User: What is the target, and where does the binder sit?

Advisor: It is a ferritin Dps family protein from Frankiaceae. The site is a helical surface mixing acidic, polar and hydrophobic side chains. All structures and binding outcomes here are computed estimates, not measurements.

User: The target sequence is MSTVRSPLSDEARTTTGEALQAAVVELIDLSLLAKQLHWNVIGHSFRSVHKQLDEVVDVTRAYTDTLAERSVAIGCNPDGQSHTVTTRSPLRGVESGYLPDEKVVRIMTDLLGETSQHMRAHMATTEKADPVTQDVFINLLQEIEEQHWMFQAMS

The starting design, an 89-residue minibinder, is SEELRKIDRKVLDMWEDFAKDPKKYAPKFRKLVAERLELLLEDYAETPPDSPTEDKYYKRWIKRDKKFLKMLDKFIDDDDDDDDDKKKS

Predicted starting complex, target first:
């Protein structure tokens, strides 16, 4: 008994749910990576980079919740457990210890670029299956691509 | 709204060009983001969200676009471009 009321066919629900699940996992990981870098950044541009990293954390955490709630609303069950994130995230980890601000900017620029491309793929995948979910990905992409440019402009 | 959806897609389409050459595309992108901000403010004033969650997202989107405009203005000003186009808007 997966749901009482799903507005989607089984095929559309599965397609949409898989995109949502992948995005939830990636955004959780990105929030952790951004916070890791936030704690460990040093250098001349520390204050601006430090503040911008917290904005990435804020955006990714807000949209993790939004995507998970959409997953539930269409009759799916989001899985954000730490084991799942570790196993399924497409993002590479970052180096431990303090990092120069110039390196942190490059790392975050690359991560945001990768996430942007992954979310654009989810936007395309959900277009026919669930345009309401596609709209959520469109909104997320506005934020991710703005953050991507902001880090790119710091380099 | 339908106007917001259309402009959101235009903004997404512009990102690829802007990312490759921000100096060239910043003035056009700024105009597009300013148009979106105006639509967001009009929608919020005319048909205020009836849920706290929707209200929170509208405020986030407005704040995002205001910030983005400031950053685009900073980028354009460093560019020594023709200010005449900006004065007309």

Mutations are always in the binder, and each candidate is compared with the template, the best design so far. Take F18I+R36Y+R60G+R64Q. F18 packs on target W149, R36 hydrogen-bonds to target Q142, R60 pairs with target D58, and R60 and R64 touch target E143. Is this candidate predicted to bind worse?

Advisor: Yes, far worse, with no reliable pose. Removing three arginines facing an acidic surface may be costly, and glycine can destabilise a helix.

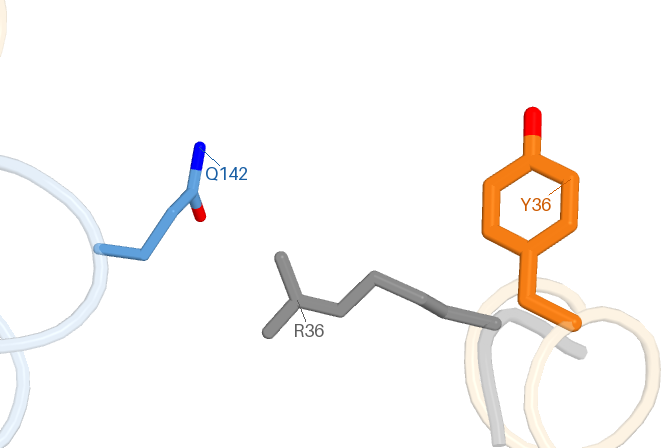
R36Y is overlaid on the earlier pose near target Q142, with old side chains gray, new ones orange and target residues blue. Dashes in these pictures mark polar contacts in a single prediction; the text follows the consensus of the predictions, so the two can differ.

User: In R5H+A19L+K67R, R5 pairs with target D135, A19 has no stable partner, and K67 contacts target E55 and M150. Is predicted binding less or more avid?

Advisor: More avid, so this becomes the template. H5 hydrogen-bonds to target D135, and R67 pairs with target E146. L19 packs on target H148 and W149, with a backbone hydrogen bond to Q152. Leucine plausibly covers surface that alanine cannot reach, though no mutation is tested alone.

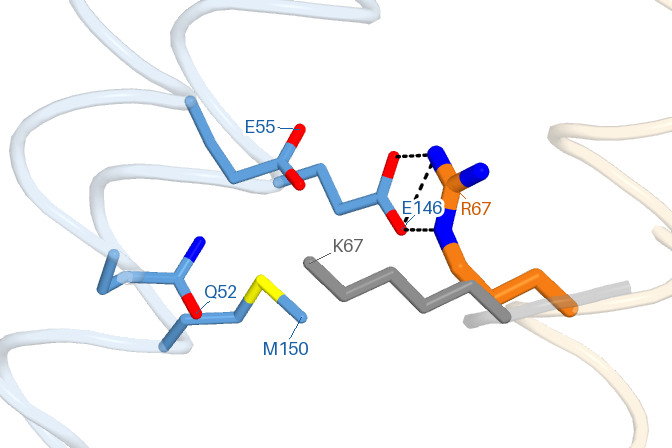
K67R is shown with target Q52, E55, E146 and M150.

User: R9 packs on target I138, E16 pairs with target R120, and Y57 hydrogen-bonds to target T66. How does R9E+E16D+Y57R alter recognition?

Advisor: Predicted recognition worsens, and no pose is trustworthy. One possibility is that E9 is repelled by nearby target E127.

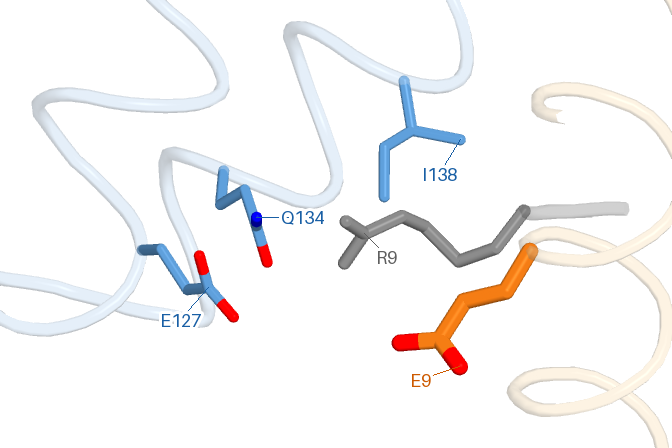
R9E is shown with target E127, Q134 and I138.

User: Consider E16D+Y57F+R60Y+F68A. E16 and Y57 have those same partners, R60 grazes target Y63 and E143, and F68 packs on target W149. Is modelled binding worse?

Advisor: Yes, far worse, without a dependable pose. Alanine probably leaves a gap beside target W149, and phenylalanine lacks tyrosine's hydrogen-bonding hydroxyl.

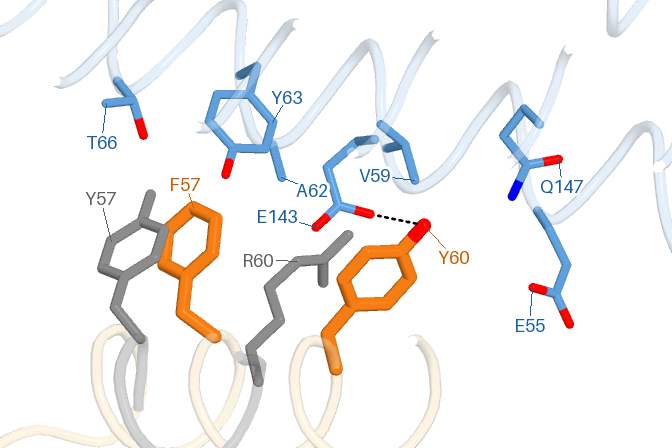
R60Y and Y57F are shown with target V59, A62, Y63, T66 and E143.

User: With E16V+M71R, E16 again starts paired with target R120, while M71 packs on target W149 and M150. Is binding expected to be less or more avid?

Advisor: Far more avid, and both mutations join the template. V16 only brushes target R120. R71 keeps methionine's packing and adds salt bridges to target E55 and E146. Arginine seems suited here because its long stem lies on hydrophobic residues while its tip reaches the acids, though V16 may also contribute.

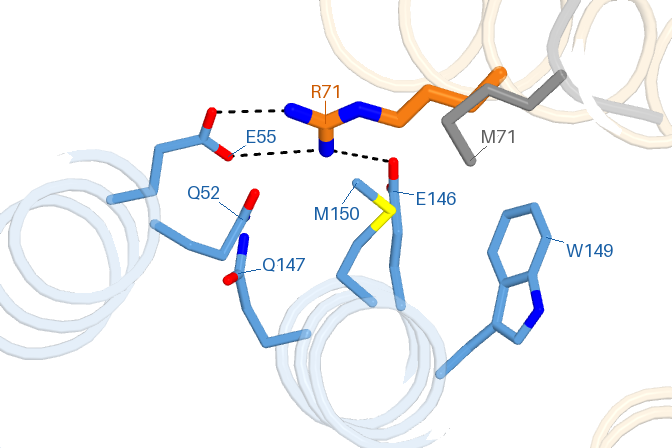
M71R is shown with target E55, E146, W149 and M150.

User: L12 packs on target M123, I138 and L141, R67 bridges target E143 and E146, and F68 touches target E146 and W149. What does L12A+R67K+F68D do to recognition?

Advisor: It worsens greatly in the prediction, leaving no credible pose. Alanine likely underfills the hydrophobic patch, and aspartate brings negative charge toward target E146.

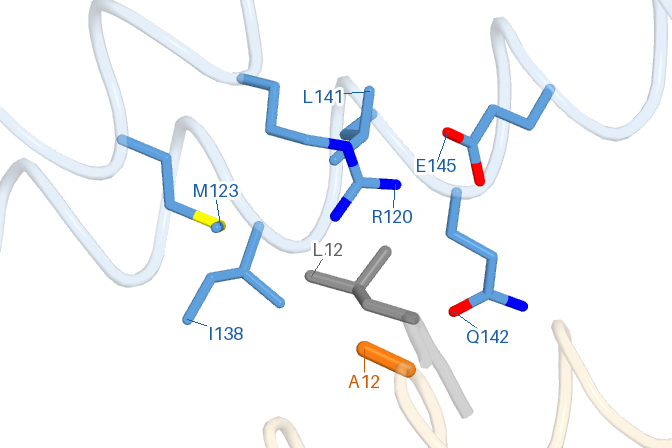
L12A is shown with target R120, M123, I138 and L141.

User: Next is R60F+F75M. R60 now packs on target Y63 and hydrogen-bonds to T66, while F75 rests on target W149. Is the predicted binding worse?

Advisor: Yes, much worse. F60 lies against target E143, whose charge it cannot balance, and M75 hardly reaches target W149. Both polar pairing and aromatic packing may suffer.

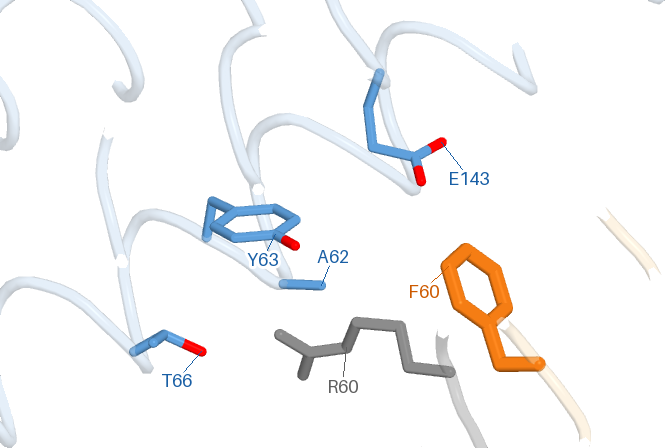
R60F is shown with target A62, Y63, T66 and E143.

User: F18 touches target W149 and Y57 target T66. R67 bridges target E143 and E146, and R71 target E55 and E146. Is F18D+Y57H+R67H+R71N predicted to bind less or more avidly?

Advisor: Far less avidly. D18 has no lasting contact, H57 skims target T66, H67 hydrogen-bonds to target E55, and N71 keeps only target M150. Shorter, largely neutral side chains apparently cannot replace the arginines' salt bridges.

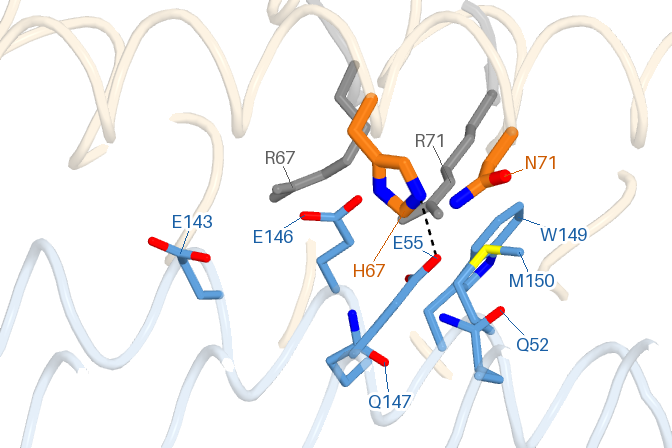
R71N and R67H are shown with target E55, E143, E146, W149 and M150.

User: How does R60H+R67K affect recognition, given R60 on target Y63 and T66, and R67 on target E143 and E146?

Advisor: Modelled recognition worsens. H60 hydrogen-bonds to target E143, but K67 finds no steady partner. Charge alone may be insufficient, since arginine's broad tip spans two carboxylates more readily than lysine's.

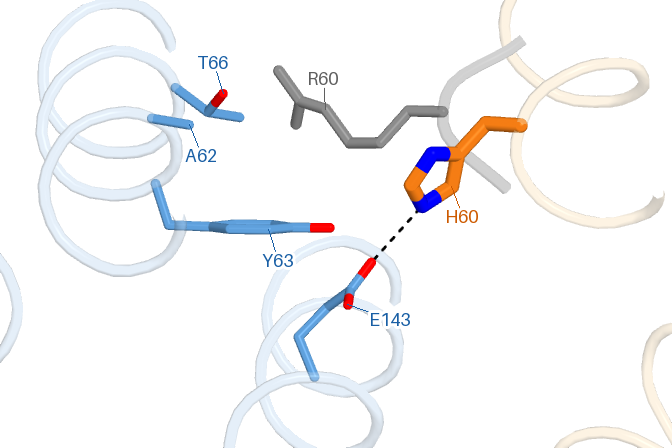
R60H is shown with target A62, Y63, T66 and E143.

User: In L19K+R60E, L19 contacts target H148, W149 and Q152, and R60 target Y63 and T66. Is binding expected to be worse?

Advisor: Yes, worse. K19 still packs on target H148 and W149 and gains a salt bridge to E145, but E60 makes no stable contact. Repulsion from nearby target acids could outweigh that gain.

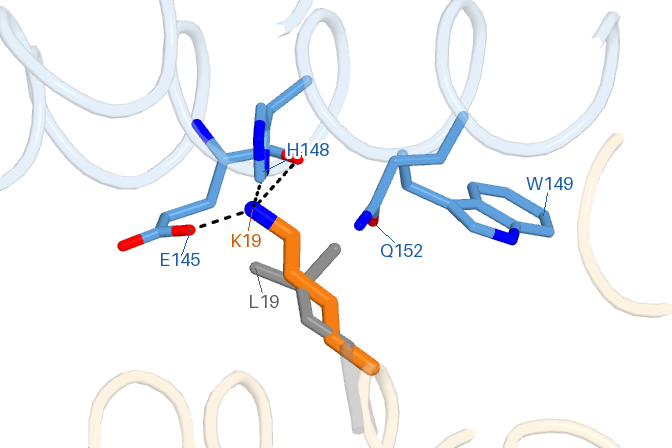
L19K is shown with target E145, H148, W149 and Q152.

User: For L12I+W15R+R60K, L12 sits on target M123, I138 and L141, W15 on target E145, E146 and W149, and R60 on target Y63 and T66. Is modelled binding less or more avid?

Advisor: Much less avid. I12 preserves leucine's contacts, while K60 disengages. R15 pairs with target E146 but leaves W149, suggesting that a salt bridge may not replace a broad aromatic face.

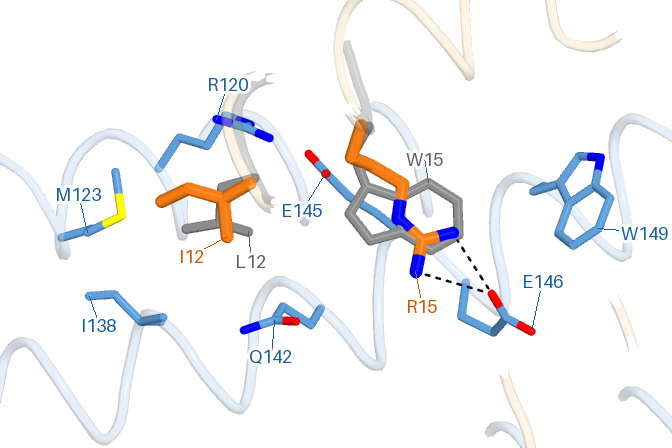
L12I and W15R are shown with target M123, I138, E145, E146 and W149.

User: R64 hydrogen-bonds to target N139 and packs on Q142 and E143, while F75 touches target W149. How does R64S+F75Y change recognition?

Advisor: It is predicted to worsen sharply, with no convincing pose. Serine is probably too short to span arginine's partners, though tyrosine's added hydroxyl could also interfere.

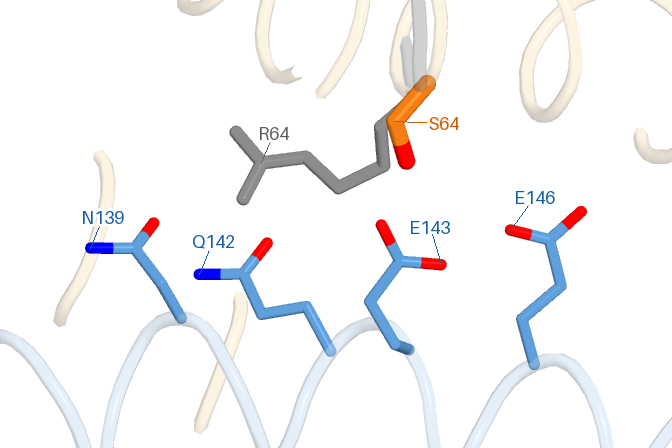
R64S is overlaid on the earlier pose with target N139, Q142, E143 and E146.

User: Take D8N+L12Y+R71V. D8 touches target I138, L12 the patch around it, and R71 target E55, E146, W149 and M150. Is this computed to bind worse?

Advisor: Yes, far worse. N8 and Y12 retain the packing, and Y12 hydrogen-bonds to target R120. V71 loses all steady contact, making it the likeliest cause, although tyrosine's bulk may matter.

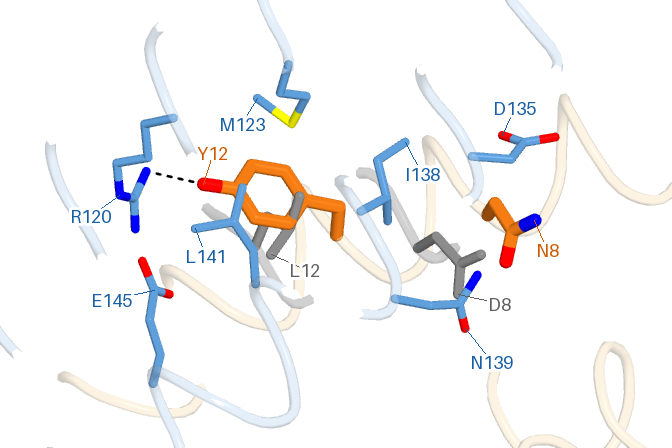
L12Y and D8N are shown with target R120, M123, I138 and L141.

User: F18 rests on target W149, and R64 on target N139, Q142 and E143. Should F18V+R64L bind less or more avidly?

Advisor: Far less avidly, by prediction. V18 falls away from the target, and L64 keeps only target E143. Valine seems too short, and leucine cannot supply arginine's side-chain hydrogen bond.

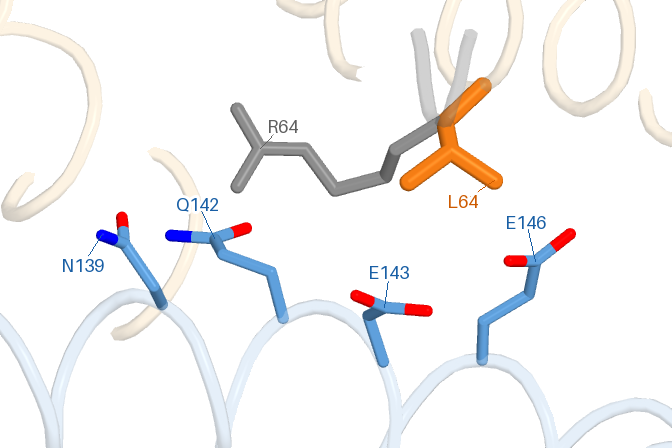
R64L is shown with target N139, Q142, E143 and E146.

User: In L19H+Y57T+R64N+R71M, L19 touches target H148, W149 and Q152, and Y57 target T66. R64 and R71 have the partners just described. What happens to recognition?

Advisor: Predicted recognition worsens greatly. H19 and N64 hydrogen-bond to target E145 and E143 respectively, but lose their packing, and T57 detaches. M71 packs on target W149 and M150 without salt bridges. The new hydrogen bonds seem inadequate compensation.

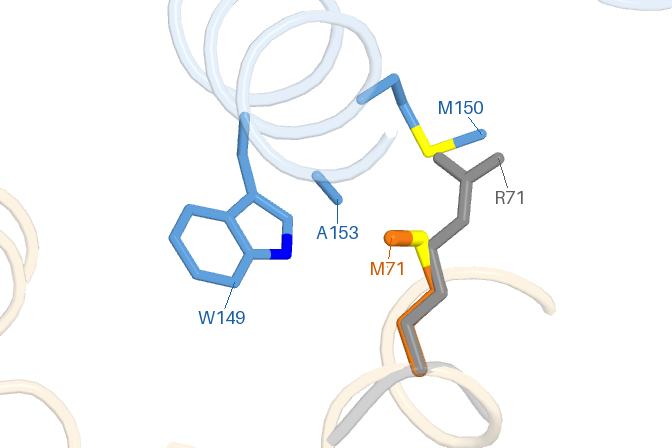
R71M is shown with target W149, M150 and A153, the old binder overlaid on the new pose.

User: Consider L12Y+R60Y+R67I+L72E. L12 occupies the target's I138 patch, R60 touches target Y63 and T66, R67 bridges target E143 and E146, and L72 packs on target W149. Is modelled binding worse?

Advisor: Yes, far worse, and the pose is unreliable. Losing two positive charges and adding a negative one probably suits this acidic surface poorly.

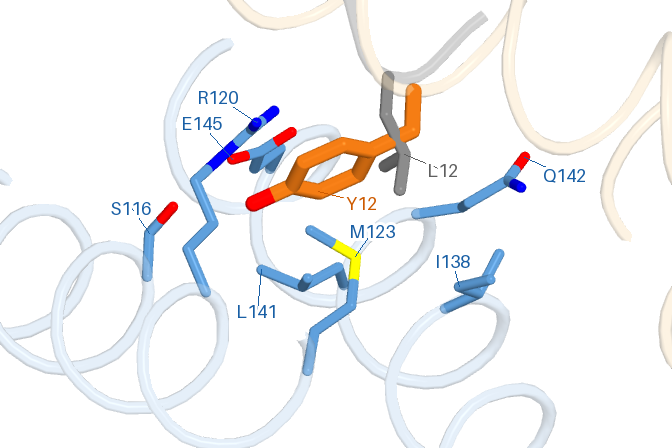
L12Y is overlaid on the earlier pose with target R120, M123, I138 and L141.

User: D8 packs on target I138, R9 grazes target E127, Q134 and I138, R36 hydrogen-bonds to target Q142, and W61 to target N139. Is D8G+R9K+R36Q+W61N expected to bind less or more avidly?

Advisor: More avidly, and all four enter the template. G8 makes little contact, while K9 pairs with target E127 and packs on I138. Q36 keeps the bond to target Q142, and N61 hydrogen-bonds to target Y63 while touching N139. Better polar pairing may explain the gain, but the credit cannot be divided.

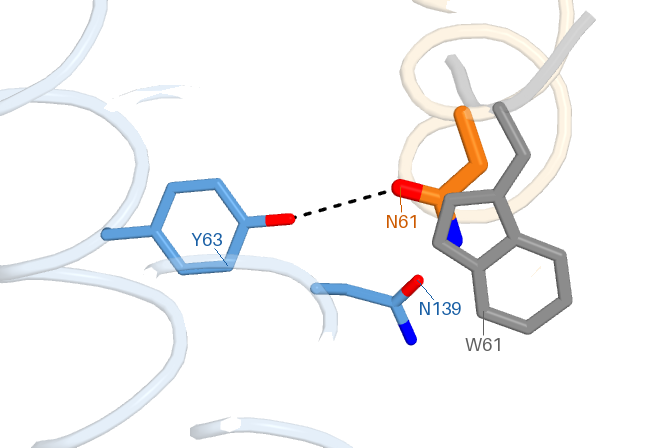
W61N is shown with target Y63 and N139.

User: F18 packs on target W149, R67 bridges target E143 and E146, and R71 target E55 and E146. How does F18I+R67E+R71N alter recognition?

Advisor: Computed recognition worsens. I18 still reaches target W149, but E67 has no steady partner and N71 touches only target M150. The lost salt bridges are the probable cause.

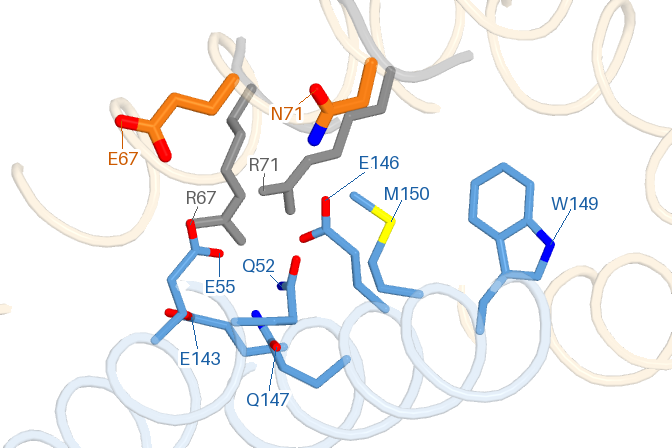
R71N and R67E are shown with target E55, E143, E146, W149 and M150.

User: Which design is best overall?

Advisor: The one carrying R5H+D8G+R9K+E16V+A19L+R36Q+W61N+K67R+M71R. It has a confidently modelled interface and is predicted to bind far better than the start.

Its sequence is SEELHKIGKKVLDMWVDFLKDPKKYAPKFRKLVAEQLELLLEDYAETPPDSPTEDKYYKRNIKRDKRFLKRLDKFIDDDDDDDDDKKKS

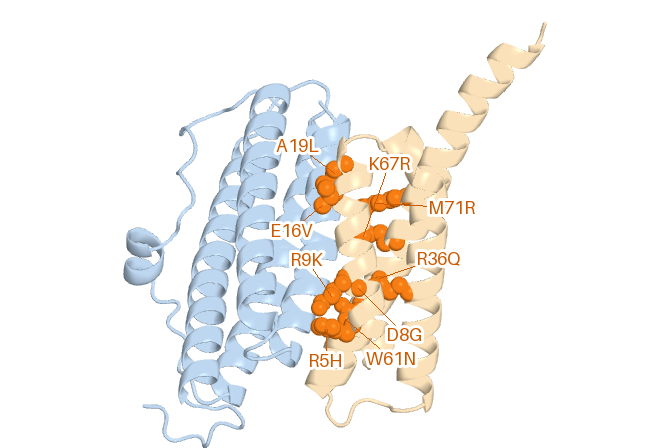
The final complex has the target pale blue, the binder pale orange and the side chains differing from the start as orange spheres.

User: What does this target want from a binder?

Advisor: The predictions favor arginines along the binder's third helix. In the final model, R60 pairs with target D58 and E143, R67 with target E143 and E146, and R71 with target E55 and E146, while R64 hydrogen-bonds to target N139 and Q142.

They also favor hydrophobic cover, with binder W15, F18, L19, F68 and F75 around target W149, and binder L12 on target M123, I138 and L141. Binder Y57 rests on target Y63 and T66, and binder H5, K9, Q36 and N61 supply polar contacts.

They disfavor shortening those arginines, swapping them for lysine, placing acids opposite the target's acids, and shrinking the side chains around target W149. Because mutations always come in groups, each positional preference remains an inference.